Biochemist: The target is cytochrome c from Gammaproteobacteria: MTKVIRVLTFLLLSSATTTATANPEGEARYRQGVMKSVGGHMTAIGMIMRQGIHTDALKFHADAMASLAKQSKNIYPEGSDVSRSEALPAIWEQAKAFQKATQRFIDASEAFAEAAGSGDQRAVGQALRGLGGSCKGCHDDFRAES

The starting minibinder is: SKEEEEKELKAFQDEVRALLKEGKKGNYKKILAVFEKMAKNPDYKKPALDLALEAAEKFPDYLGEFMYYVYAN

Structure prediction before any mutation:
Amino acid sequence: MTKVIRVLTFLLLSSATTTATANPEGEARYRQGVMKSVGGHMTAIGMIMRQGIHTDALKFHADAMASLAKQSKNIYPEGSDVSRSEALPAIWEQAKAFQKATQRFIDASEAFAEAAGSGDQRAVGQALRGLGGSCKGCHDDFRAES
Amino acid sequence: SKEEEEKELKAFQDEVRALLKEGKKGNYKKILAVFEKMAKNPDYKKPALDLALEAAEKFPDYLGEFMYYVYAN
């Protein structure tokens, strides 16, 4: 009985993270909403940097980006690859690599938020390069071309 | 020289704007390649940021990638 329980527990632990969603279309729409929110903050940041307008809001947008980046770990449930989705199967087939890409996005967003709070414009520019690189890295490997 | 840089910058801007006017979805790749070339000259940073924001009107999902090259230096 003890040895059977250990084998069963091990198998349950191995499969606990791969439950297909009951609402694939809803998950895809939610993910698109999260990604559109990211895009909106990127545009606002770009305009702040270009024109020097609303410079006191840079930290607000940076913090919002960091919060959205943390949510990026929760928006790819298995089975949410529907026709409207641009997510590649590699997200689920190469989960370790995808986790690293999302962690790079999180880290870059947090570094940008720290830089935005520092008043150091060189640090802000360097952190924006890192943030843009994290977007490119994830899109290159895990998003369908459209 | 300054005149050579102005000519080069205008050529990059014209190329990106032509690709945006053409309206093909795959043109974002060609646009990214122009931003990579622009990144080689730090004096192009401000006009490259302008152009990135312009390109994002048609390709909003790729603004982060455009800005990667704008801030590459």

Structural biologist: All structures and binding effects here are model predictions, so experiments might show something different.

Biochemist: How would G26->S + G64->S change the binder's engagement? G26 grazes target S146, and G64 grazes target M42, G132 and C135.

Structural biologist: Predicted engagement weakens greatly, with no reliable pose. Position 64 may lack room for a side chain, though either serine could be responsible.

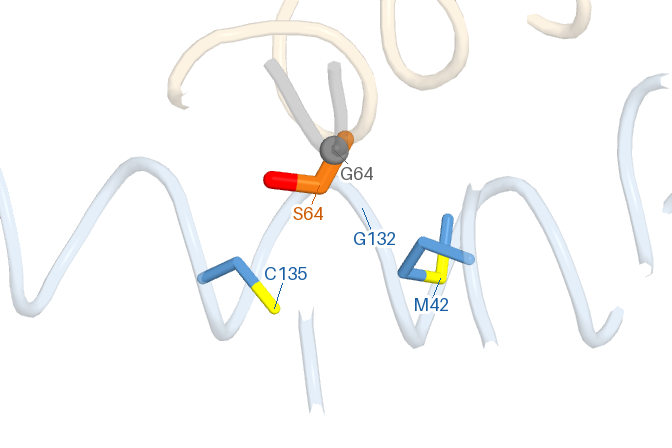
G64->S beside target M42, G132 and C135, with the old residue gray, the new one orange and target residues blue. These views use one predicted model apiece and draw its polar contacts as dashes; the text goes by what most predictions agree on, which may be fewer bonds.

Biochemist: Tell me plainly whether D61->Y + Y68->E helps or harms. D61 forms a salt bridge with target R143, near the like-charged E86; Y68 lies across target R129, G132, G133 and K136.

Structural biologist: It harms predicted binding badly, leaving no credible complex. Tyrosine cannot keep the salt bridge, and glutamate probably covers the flat glycine patch poorly.

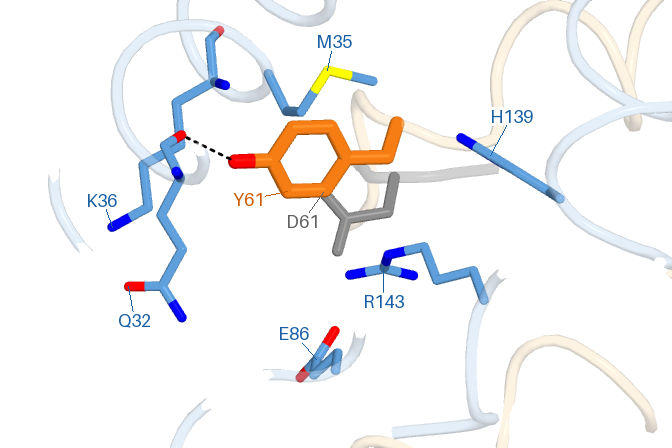
D61->Y with target residues including E86, H139 and R143.

Biochemist: Does D50->Y + M67->T bring stronger binding? D50 pairs with target R50, and M67 rests against target M42 and L128.

Structural biologist: No, modelled binding is far weaker and the placement uncertain. Losing a charge pair and shortening a hydrophobic side chain could both cost.

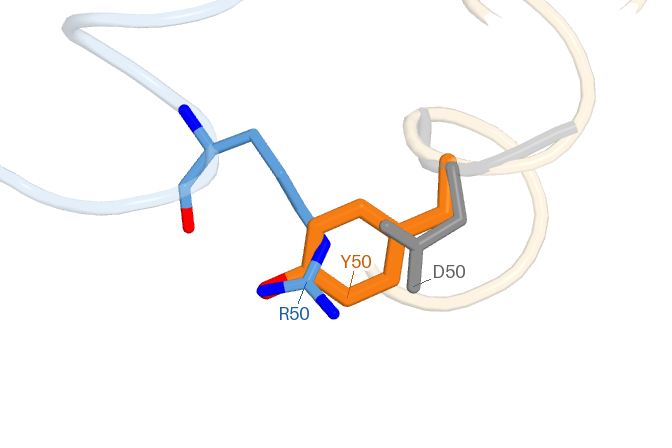
D50->Y near target R50, overlaid on the template's pose.

Biochemist: What would F59->Y + A72->Y do? F59 has no steady target contact, while A72's backbone hydrogen-bonds to target R129.

Structural biologist: It strengthens predicted engagement and becomes the template. Y72 keeps that bond and adds packing against R129, while Y59 stays off the target. Elsewhere, binder Y28 meets target E145, and binder Y62 hydrogen-bonds to target S146. A ring against arginine plausibly helps, but neither mutation is isolated.

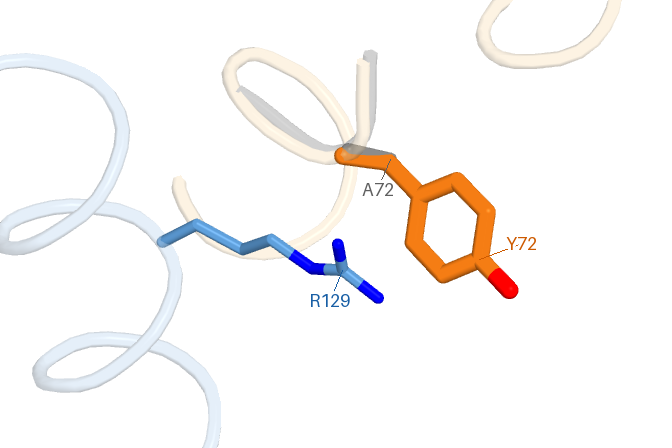
A72->Y beside target R129.

Biochemist: Does D61->E + G64->F help or harm? D61 pairs with target R143, and G64 skims target M42, G132 and C135.

Structural biologist: It harms predicted binding severely; no dependable pose emerges. Glutamate preserves the charge, so I suspect the bulky ring at 64 holds the helices apart.

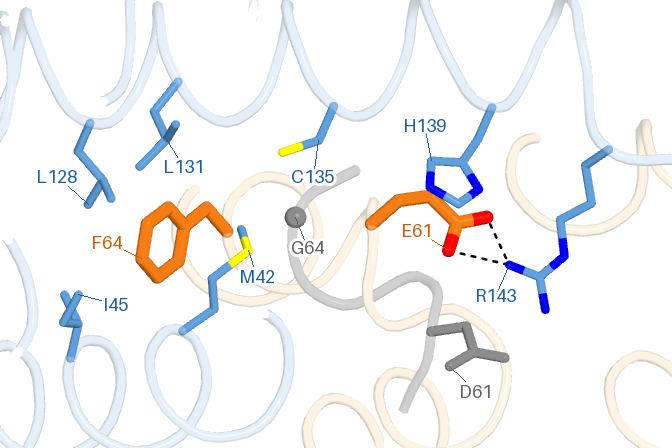
G64->F + D61->E with target residues including M42, C135 and R143.

Biochemist: Does K25->A + M67->W bind more strongly than the template? K25 contacts target S146, and M67 contacts target M42 and L128.

Structural biologist: No, binding is expected to be much weaker, without a clear pose. Rigid tryptophan may not fit where flexible methionine does, and alanine gives up lysine's reach.

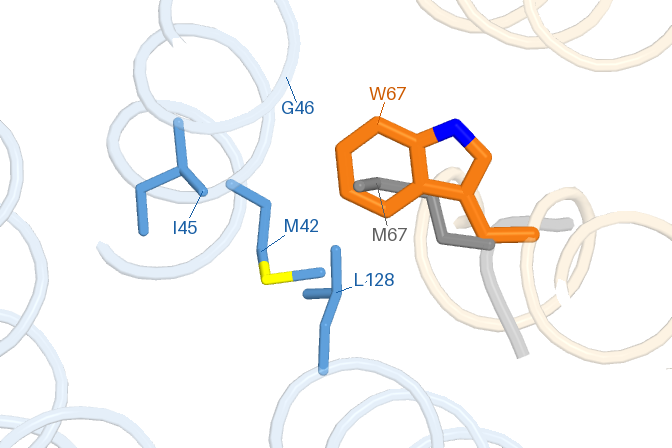
M67->W among target M42, I45, G46 and L128.

Biochemist: How would E65->Y + Y68->D affect engagement? E65 touches target K136 and hydrogen-bonds to H139, near the acidic D140; Y68 covers target G132 and G133.

Structural biologist: Computed engagement drops sharply, and the binder finds no convincing position. Aspartate cannot replace a broad ring, and tyrosine at 65 may disrupt the hydrogen bond.

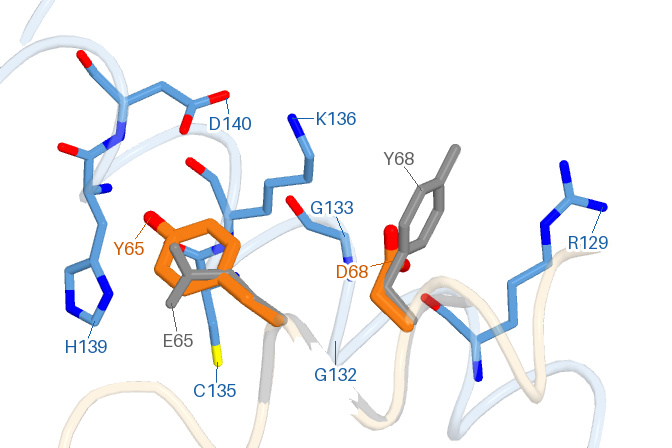
E65->Y + Y68->D near target G132, K136 and H139, overlaid on the template's pose.

Biochemist: Plainly, is L63->F + Y72->L a help or a harm? L63 sits against target M42 and T43, and Y72 against target R129.

Structural biologist: A large predicted harm. F63 keeps both neighbors and L72 keeps the backbone bond, but the packing on R129 goes, as does a hydrogen bond from binder Y62 to target S146. Those losses may matter, or phenylalanine may fit less well.

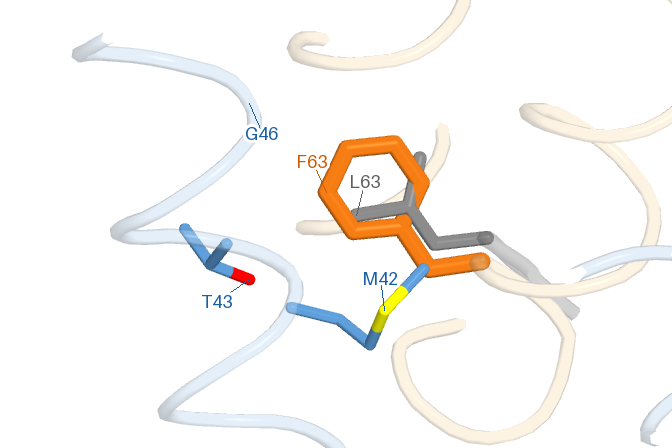
L63->F beside target M42, T43 and G46.

Biochemist: Does G64->A + Y72->Q strengthen binding? G64 just brushes target M42, G132 and C135; Y72 packs against target R129 and hydrogen-bonds to it.

Structural biologist: No, predicted binding weakens greatly. A64 presses on C135, while Q72 only grazes R129 and loses the bond. Even a methyl group may crowd position 64, though the change at 72 could explain the drop.

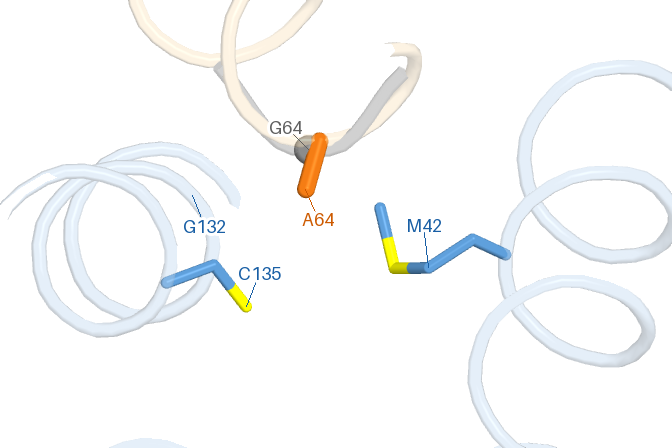
G64->A with target M42, G132 and C135.

Biochemist: What happens to engagement with L53->T + Y69->Q? L53 nestles against target G46, M47 and R50, and Y69 against target K136.

Structural biologist: It weakens greatly in the prediction, with no trustworthy pose. Both replacements are smaller and more polar, so they probably bury less nonpolar surface.

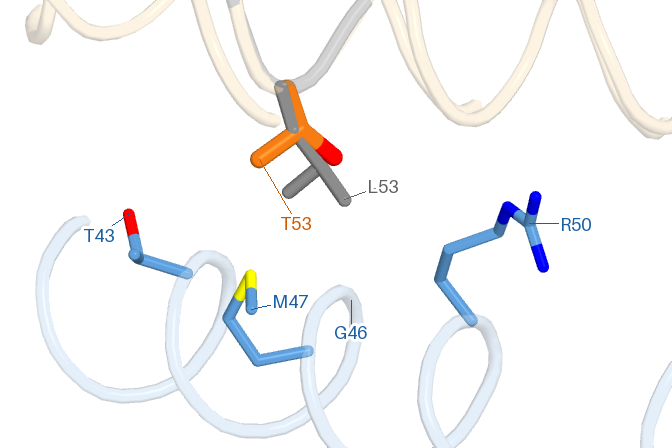
L53->T near target T43, G46, M47 and R50, overlaid on the template's pose.

Biochemist: Would K46->M + D50->R help or harm? Binder K46 hardly reaches target R50, whereas binder D50 forms a salt bridge with it.

Structural biologist: It harms modelled binding heavily, leaving the complex unresolved. The likeliest cause is the charge reversal, which sets arginine against arginine.

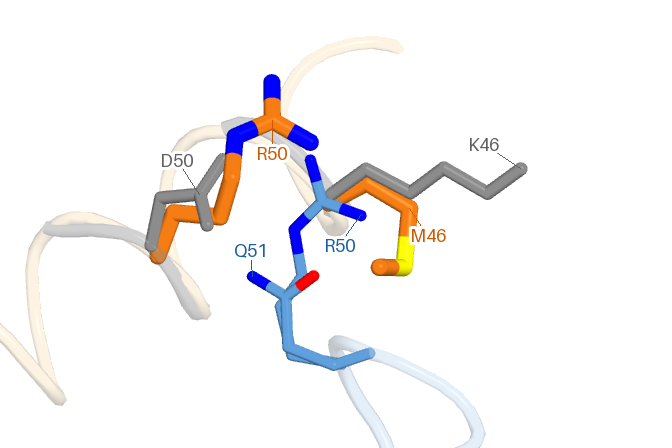
D50->R + K46->M near target R50 and Q51, overlaid on the template's pose.

Biochemist: Does E65->Y + Y72->K outdo the template? E65 contacts target K136 and H139, and Y72 contacts target R129.

Structural biologist: No, predicted binding is far weaker, with no settled pose. Lysine may be repelled by R129, and position 65 loses a negative charge beside K136.

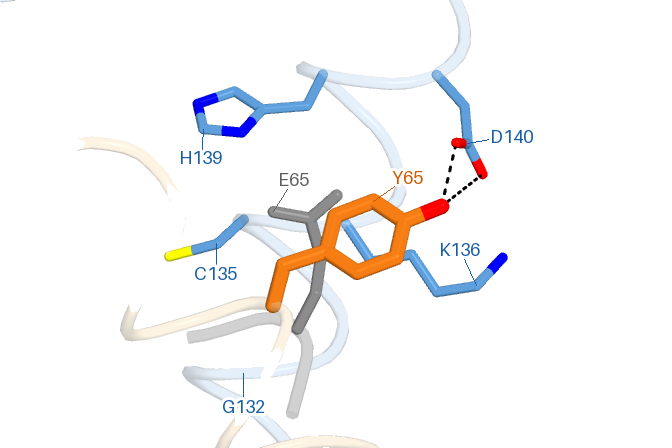
E65->Y with target residues including K136, H139 and D140.

Biochemist: How would L32->M + L63->F alter engagement? L32 grazes target K136, and L63 leans on target M42 and T43.

Structural biologist: Expected engagement falls steeply, and no reliable complex forms. L32 is marginal at the interface, which casts suspicion on phenylalanine, although methionine could disturb the binder's own packing.

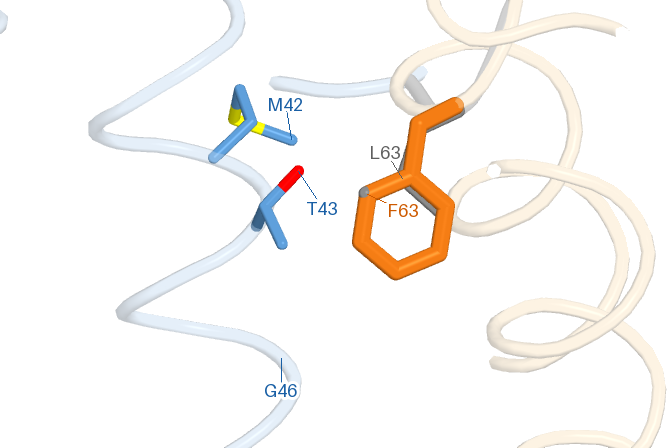
L63->F next to target M42, T43 and G46.

Biochemist: Tell me whether Y62->L + E65->D helps or harms. Y62 hydrogen-bonds to target S146; E65 contacts target K136 and H139, close to D140.

Structural biologist: It helps predicted binding, and this becomes the template. L62 trades those hydrogen bonds for packing on target H139 and R143. D65 keeps its K136 contact and H139 hydrogen bond but no longer sits close to D140. Binder K25 gains target E145, and binder G26 forms a backbone hydrogen bond with S146, while binder D61 loses its packing on R143 but retains the salt bridge. Added hydrophobic contact and reduced repulsion may both contribute.

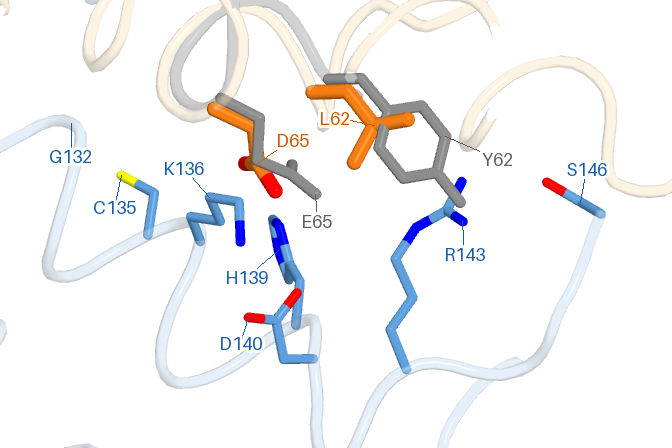
E65->D + Y62->L with target residues including K136, H139, D140, R143 and S146.

Biochemist: Does L49->F + Y68->H give stronger binding? L49 touches target M49 and R50; Y68 spans target R129, G132, G133 and K136.

Structural biologist: No, computed binding is much weaker, and the pose is doubtful. Histidine's smaller, more polar ring may cover the patch inadequately, or phenylalanine may crowd position 49.

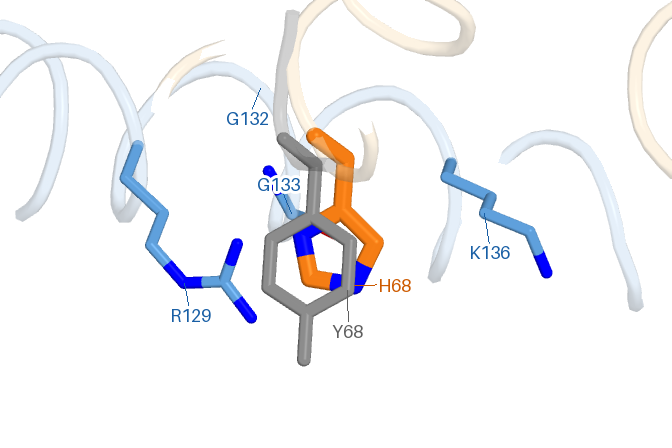
Y68->H with target R129, G132, G133 and K136.

Biochemist: How would L49->R + L63->F change engagement? L49 meets target M49 and R50, and L63 meets target M42 and T43.

Structural biologist: Predicted engagement weakens greatly, with no firm placement. Arginine brings positive charge beside R50, and every mutant carrying F63 fares badly, though always alongside another mutation.

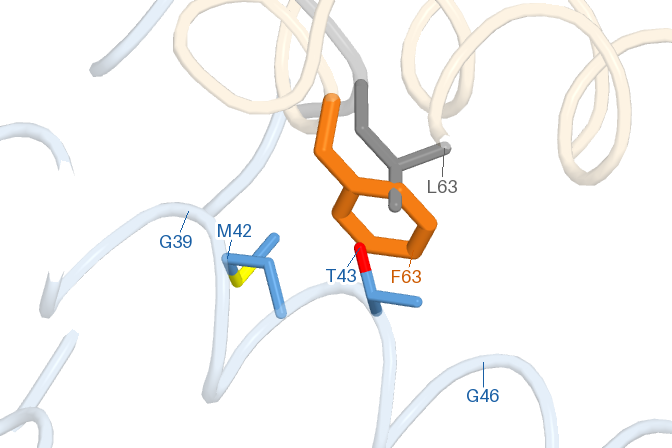
L63->F among target G39, M42, T43 and G46.

Biochemist: Which design is best overall?

Structural biologist: The one carrying F59->Y + Y62->L + E65->D + A72->Y. It is predicted to bind far better than the start, with a confidently modelled interface: SKEEEEKELKAFQDEVRALLKEGKKGNYKKILAVFEKMAKNPDYKKPALDLALEAAEKYPDLLGDFMYYVYYN

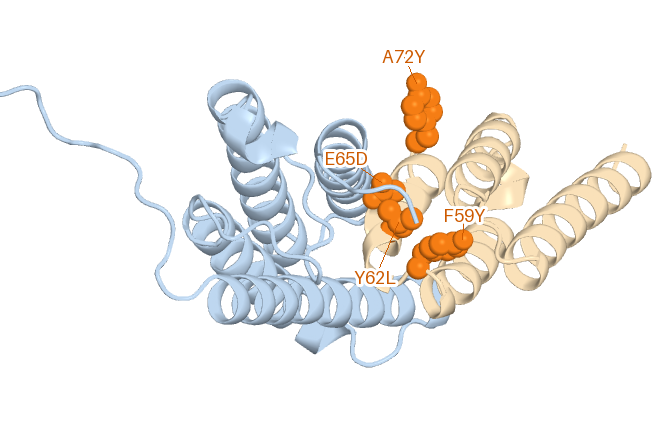
The final complex, with the target pale blue, the binder pale orange and side chains that differ from the start as orange spheres.

Biochemist: So what does this target want from a binder?

Structural biologist: The predictions favor a nonpolar core of binder L49, L53, L63 and M67 against target M42, G46, M47, M49 and L128, with glycine at 64 allowing close approach. They favor binder tyrosines at 68, 69, 71 and 72 along the target helix bearing R129, G132 and K136, and leucine at 62 against target H139 and R143.

Around that core, binder aspartates suit the target's polar groups: D50 for R50, D61 for R143, and D65 for K136 and H139. Binder K25, G26 and Y28 hold the target's tail at E145 and S146.

The predictions disfavor a side chain at 64, bulky rings at 63, 65 or 67, replacing the tyrosine at 68 or 72, and positive charge facing target R50 or R129. Since the mutations all come in pairs, each single-position preference remains an inference.